Client: The target is a DUF2513 domain-containing protein from Ligilactobacillus.

Target sequence: MKLNWDCFYNVLQTIEQHSTTTSNLPFSIFGDLQKEYGKDQVEYCLHQAYEADLLIGDDPFDAQGNFISTSDLSLKGHQFLADQDHNKE

Starting minibinder: SREEIIRVQAEVMLKLLKRRDSDPNTKAFKKFIAMFKRILRDEAHKFSKRDRKLLARVIKLAPEQ

The two are predicted to dock like this:
């Protein structure tokens, strides 16, 4: 499956927007993204975010590939989202 | 620091480009690549040789758009 970078970016933004001091965010926070990109793409992006160390918790998926929960962004996750482009387009 | 943030963004992109087939026709992908190109063009003196090589590697591995 091809990585959709817009979906990937939006998945991370959604986690950041729903982030609290606690872990265990439900898959329902991605409802709009599922409608736009499909469940498989959203789950793929979430798995890739975990493998890239952008999340602070454990694997969002169990051994069968079923979603359990997602944790907050790691420092790297926040840094990935940080807008560093100061030039006008 | 801004330099550290840029390094992290480039490292994440490099990791994903090396392991995955990416869709380059996305707004986020184009935005990151454009920013890295502008940095190398206009701000290279603010970055270490190592960081400049990292940015260049990501740009080179990016599918052309």

Every structure and binding effect discussed here comes from computed models of the complex, not from measurement.

What does Glu4→Ala do to the binder in the first trial?

Consultant: Predicted binding is improved, so this becomes the parent sequence. Glu4, in helix 1, only grazes target Gln79, and alanine makes no lasting contact. Alanine may help by favoring the helix, but the contacts don't explain the gain.

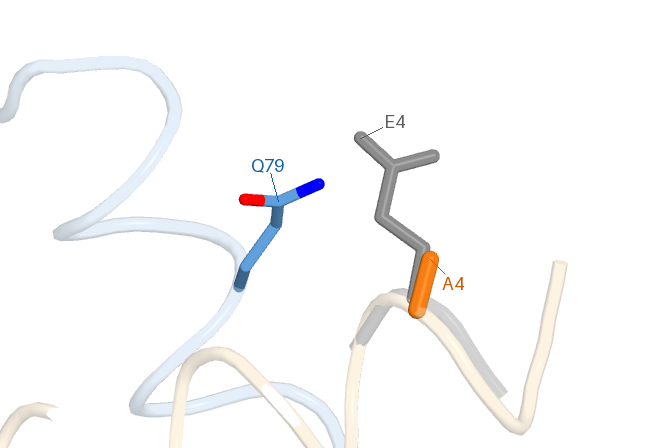
Glu4→Ala beside target Gln79, with the old side chain gray, the new one orange and the target residue blue. The close-ups each come from a single predicted structure, whose polar contacts are dashed; the text follows the consensus of the predictions, so the two can differ.

Client: What about Leu16→Gln, further along helix 1?

Consultant: It is predicted to bind more weakly. Leucine rests against target Leu3, Trp5, Phe8 and Gln48. Glutamine hydrogen-bonds to Gln48 but loses Phe8, suggesting that a polar amide suits this largely hydrophobic patch poorly.

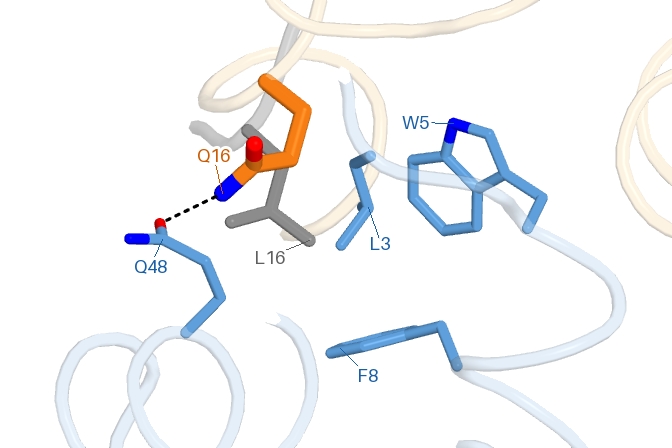
Leu16→Gln with target Leu3, Trp5, Phe8 and Gln48.

Client: And Ala28→Lys, near the start of helix 2?

Consultant: Predicted affinity is lower. The backbone hydrogen bond to target Asp6 survives, but lysine lies against target Tyr9, whereas alanine touches Trp5. A long, charged side chain may fit awkwardly so close to the target.

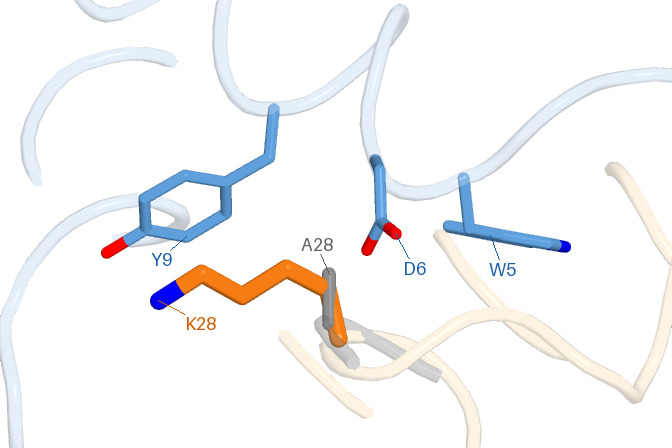
Ala28→Lys with target Trp5, Asp6 and Tyr9.

Client: How does Ala28→Gly compare with the parent sequence?

Consultant: Predicted binding is sharply reduced, so alanine stays. Glycine keeps the backbone bond to target Asp6 but has no methyl group to meet target Trp5. That tryptophan also loses its hydrogen bond with binder Ser22, while gaining contact with binder Thr26. In this parent, the methyl may help seat the ring.

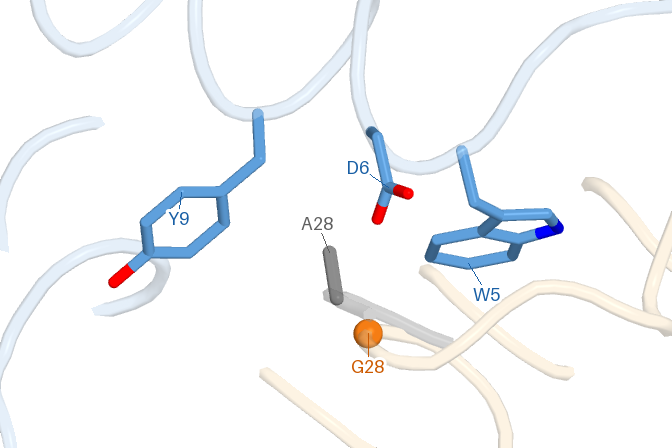
Ala28→Gly with target Trp5, Asp6 and Tyr9.

Client: What happens with Gln9→Val in helix 1?

Consultant: The design is predicted to bind more weakly. Glutamine hydrogen-bonds to the target backbone at Gln79, Phe80 and Ala82. Valine still touches Phe80, but its side chain cannot form those bonds, which probably accounts for the loss.

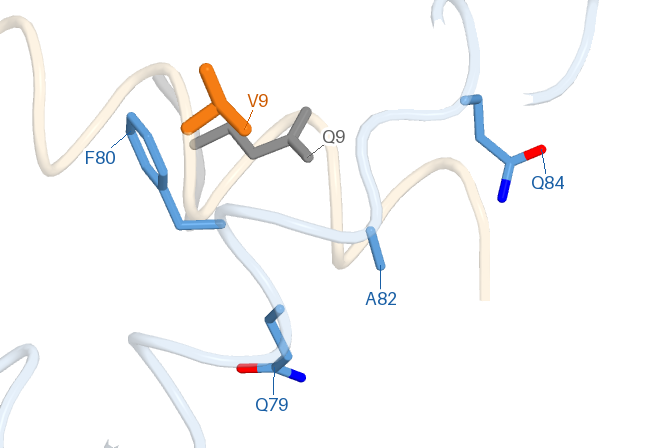
Gln9→Val with target Gln79, Phe80, Ala82 and Gln84.

Client: And Ile5→Ala, one helical turn earlier?

Consultant: This lowers predicted affinity. Isoleucine nestles against target Gln79, Ala82 and Gln84, and alanine no longer reaches Ala82. It seems to give up packing without adding any polar interaction in exchange.

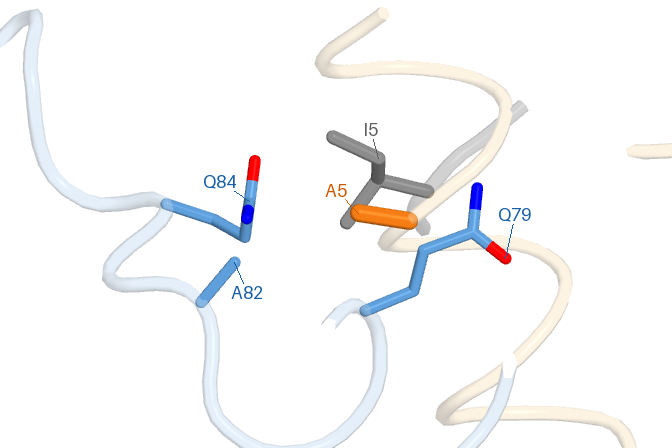
Ile5→Ala with target Gln79, Ala82 and Gln84.

Client: What does Ile5→Ser + Gln9→Ile give?

Consultant: Predicted binding is reduced. Ser5 touches only target Gln79, while Ile9 retains contact with target Phe80 but forfeits glutamine's bonds to the target backbone. That echoes the valine trial, although either mutation could contribute.

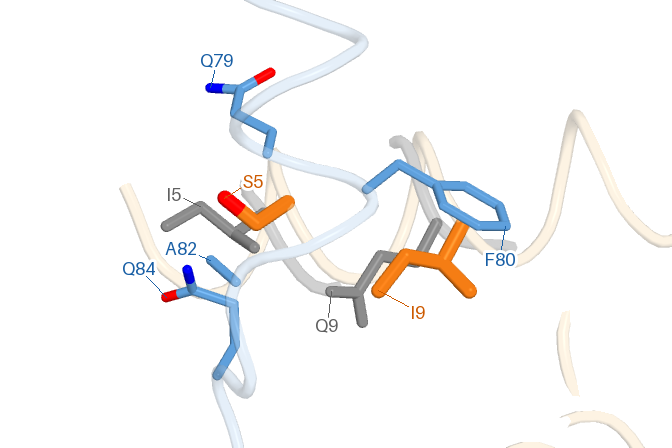
Ile5→Ser + Gln9→Ile with target Gln79, Phe80, Ala82 and Gln84.

Client: How about Asp23→Glu in the binder's loop?

Consultant: Predicted affinity drops. Both residues make a backbone-to-backbone hydrogen bond with target Leu3, and the longer glutamate adds a salt bridge to target Lys2. Meanwhile, target Trp5 trades contact with binder Ala28 for binder Thr26. The cause is unclear, but an added salt bridge evidently guarantees nothing.

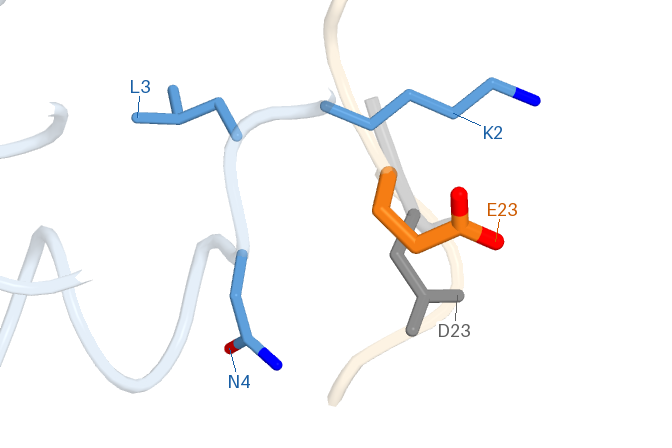
Asp23→Glu with target Lys2, Leu3 and Asn4.

Client: What comes of Ile5→Ser + Ala28→Gly?

Consultant: The pair is predicted to bind more tightly, and both mutations join Ala4 in the parent sequence. The binder shifts on the target. Ser5 exchanges isoleucine's packing for hydrogen bonds to the backbone of target Gln79 and Asp83, and also rests against Asp83. Binder Arg2 gains salt bridges to target Asp83 and Asp85, while binder Gln9 loses its bonds to target Gln79 and Ala82. Gly28 keeps only the backbone bond to target Asp6.

Each mutation appears in an earlier losing trial, so neither earns the credit alone. Together they may permit a position that makes better use of the target's acidic residues.

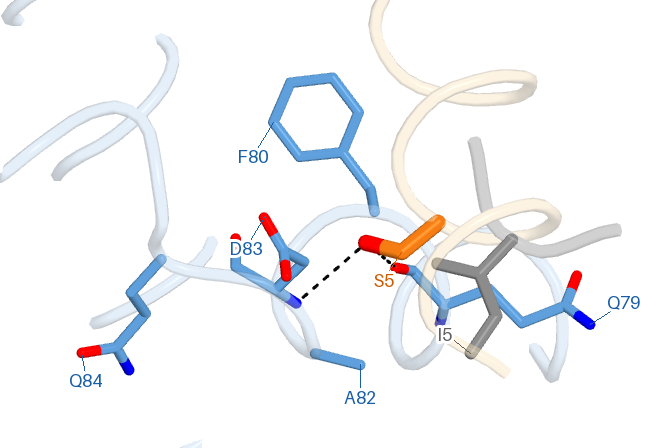
Ile5→Ser with target Gln79, Phe80, Ala82, Asp83 and Gln84.

Client: From that parent, what does Val8→Met + Phe32→Val do?

Consultant: Predicted affinity is much lower. In helix 1, Met8 keeps valine's contacts with target Lys76 and Phe80 and adds Leu54. In helix 2, Phe32 sits against target Trp5, Tyr9 and His86, whereas Val32 merely brushes His86. Lost aromatic packing is a plausible cause, though the trial doesn't separate the mutations.

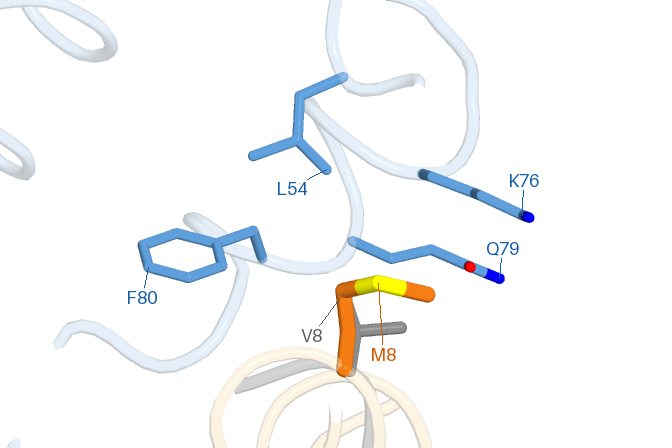
Val8→Met with target Leu54, Lys76, Gln79 and Phe80.

Client: And Leu16→Phe?

Consultant: Predicted affinity is higher, and Phe16 is carried forward. In the shifted complex, leucine reaches only target Leu3 and Trp5. Phenylalanine keeps both and extends to Phe8 and Gln48. The larger nonpolar ring probably fills this patch better, consistent with the earlier setback from polar glutamine.

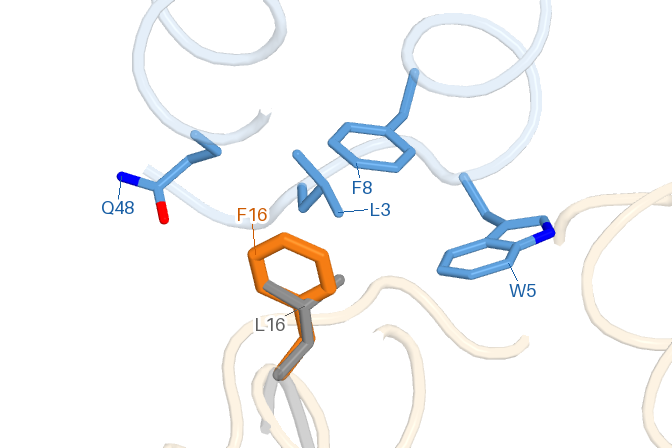
Leu16→Phe with target Leu3, Trp5, Phe8 and Gln48.

Client: What about Asp23→Glu + Phe32→Leu?

Consultant: This design is predicted to bind far more weakly. Glu23 preserves the backbone bond to target Leu3. Leu32 still touches target Trp5 but loses Tyr9 and His86, and binder Arg2 and Ser5 let go of target Asp83. The missing ring is again a suspect, but this trial alone cannot assign the loss.

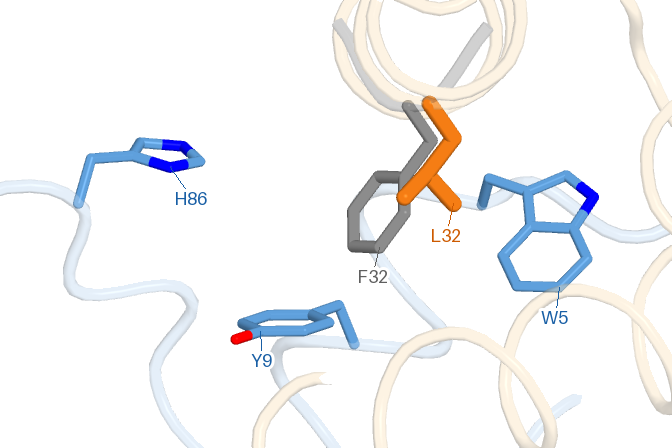
Phe32→Leu with target Trp5, Tyr9 and His86.

Client: How does Glu11→Ala in helix 1 fare?

Consultant: Predicted binding is essentially unchanged, and the parent keeps Glu11. Glutamate only skims target Lys76, and alanine has no persistent partner, so those opposite charges seem to contribute little.

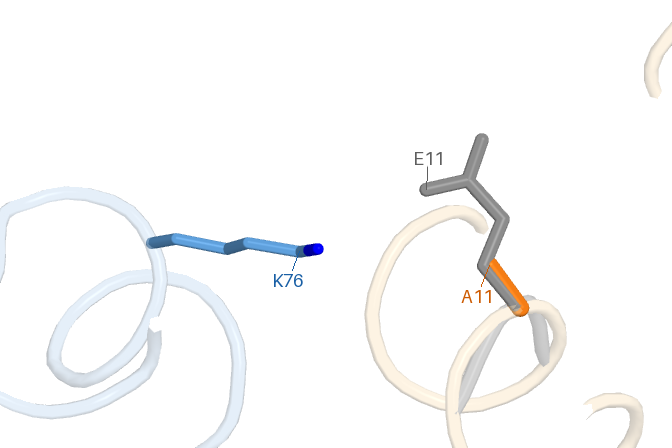
Glu11→Ala with target Lys76.

Client: And Gln9→Lys + Lys31→Arg?

Consultant: Together they reduce predicted binding. Like glutamine, Lys9 touches target Phe80 and bonds to the backbone of Phe80 and Asp83. In helix 2, Arg31 contacts target His86 where lysine meets Glu89. Elsewhere, binder Ile6 loses target Asp83, and binder Thr26 loses its hydrogen bond to target Asp6. Those indirect losses may matter, but can't be traced to either mutation.

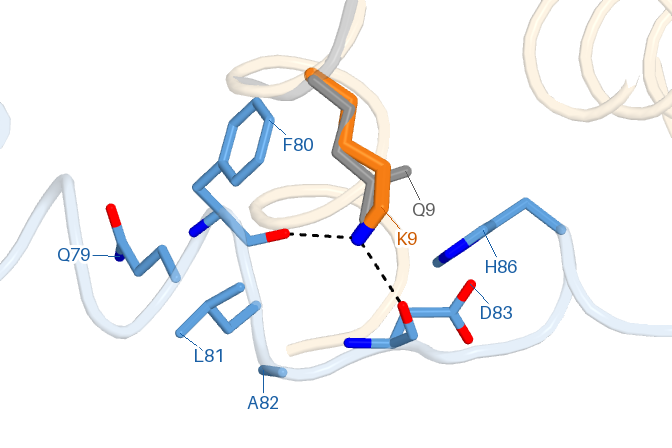
Gln9→Lys with target Gln79, Phe80, Leu81, Ala82, Asp83 and His86.

Client: What does Asp23→Glu do alone in the current parent sequence?

Consultant: Predicted affinity stays about level, so Asp23 remains. Either residue makes the backbone bond to target Leu3, and this time no salt bridge forms with target Lys2. By inference, Phe32→Leu is the main source of the large loss when the two are paired.

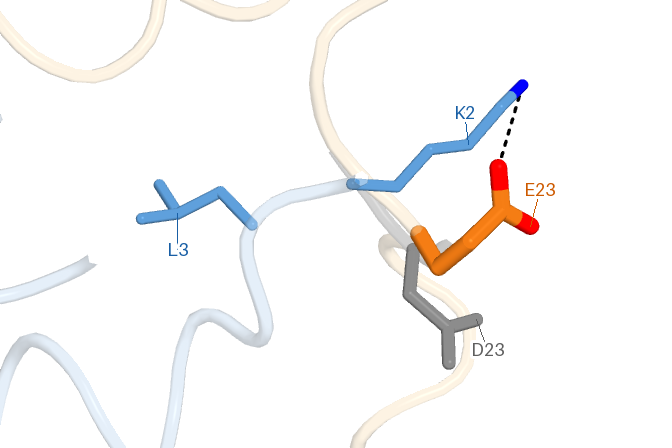
Asp23→Glu with target Lys2 and Leu3.

Client: What about Ser5→Thr?

Consultant: The binder is predicted to bind more weakly. Threonine hydrogen-bonds to both the backbone and side chain of target Gln79, but gives up serine's hold on target Asp83. Binder Arg2, Ile6 and Gln9 also lose interactions with Asp83. The extra methyl may keep this end of helix 1 from settling there.

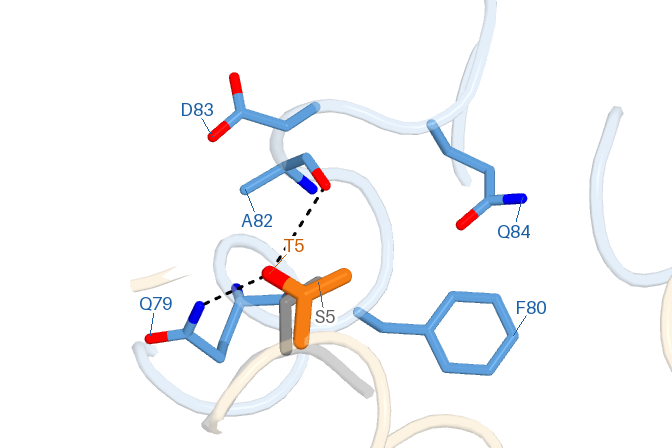
Ser5→Thr with target Gln79, Phe80, Ala82, Asp83 and Gln84.

Client: And Asp21→Asn in the loop?

Consultant: There is no appreciable change in predicted binding, and Asp21 is retained. Both residues pair their backbone with that of target Leu3 and hydrogen-bond to target Tyr44, so the negative charge appears dispensable.

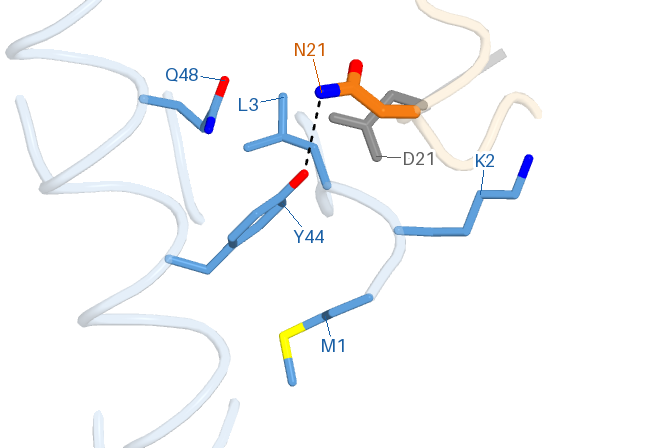
Asp21→Asn with target Met1, Lys2, Leu3, Tyr44 and Gln48.

Client: What does Thr26→His do, just before helix 2?

Consultant: Predicted binding is greatly reduced. Threonine hydrogen-bonds to target Asp6, whereas histidine bonds to and leans on target Asn4. Farther away, binder Arg2 and Ser5 lose their hold on target Asp83. The bulkier ring may disturb the seating of the whole binder.

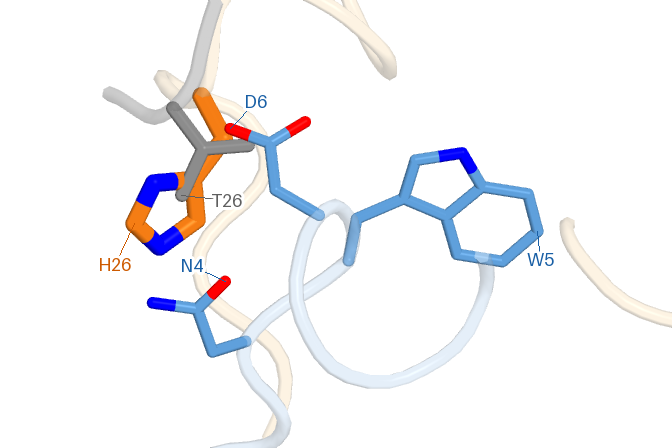
Thr26→His with target Asn4, Trp5 and Asp6.

Client: Which design is best overall?

Consultant: The one carrying Glu4→Ala + Ile5→Ser + Leu16→Phe + Ala28→Gly. It is predicted to bind far more tightly than the starting design, and its interface is modelled with confidence.

Final sequence: SREASIRVQAEVMLKFLKRRDSDPNTKGFKKFIAMFKRILRDEAHKFSKRDRKLLARVIKLAPEQ

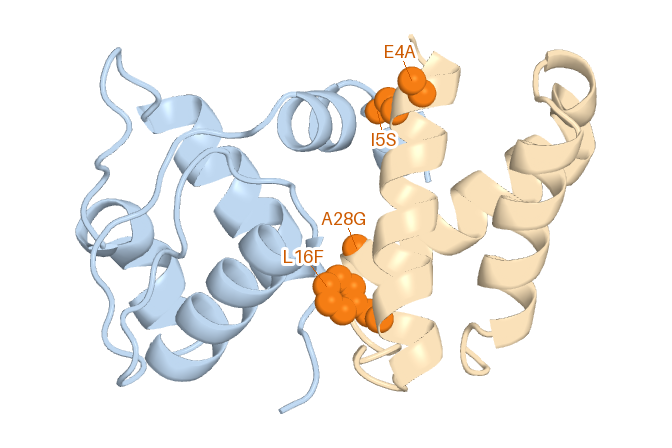
The whole final complex, with the target pale blue, the binder pale orange and the side chains that differ from the start as orange spheres.

Client: So what does this target want from a binder?

Consultant: The predictions favor hydrophobic packing around target Trp5, with aromatic rings at binder positions 16 and 32. Phe16 covers target Leu3, Trp5, Phe8 and Gln48, and Phe32 spans target Trp5, Tyr9 and His86. Binder Val12, Met13 and Phe29 also surround that tryptophan, though no trial varies them.

They also favor polar groups on helix 1 that reach the target backbone from Gln79 to Asp83: glutamine at position 9 and a small serine at 5, whose benefit appears together with glycine at 28. In that arrangement, binder Arg2 forms salt bridges with target Asp83 and Asp85, and binder Arg38 with target Asp85 and Glu89.

In the loop, the models prefer threonine at 26, bonded to target Asp6. Binder positions 21 and 23 hold target Leu3 through their backbones and tolerate conservative changes in the final design. Positions 4 and 11 need no glutamate.

The predictions argue against smaller aliphatic residues at 32, glutamine at 16, branched hydrophobic residues at 9, alanine or threonine at 5, histidine at 26, and lysine or an unaccompanied glycine mutation at 28. They also favor judging each mutation in context, since one that lowers predicted affinity alone can belong to a combination that raises it.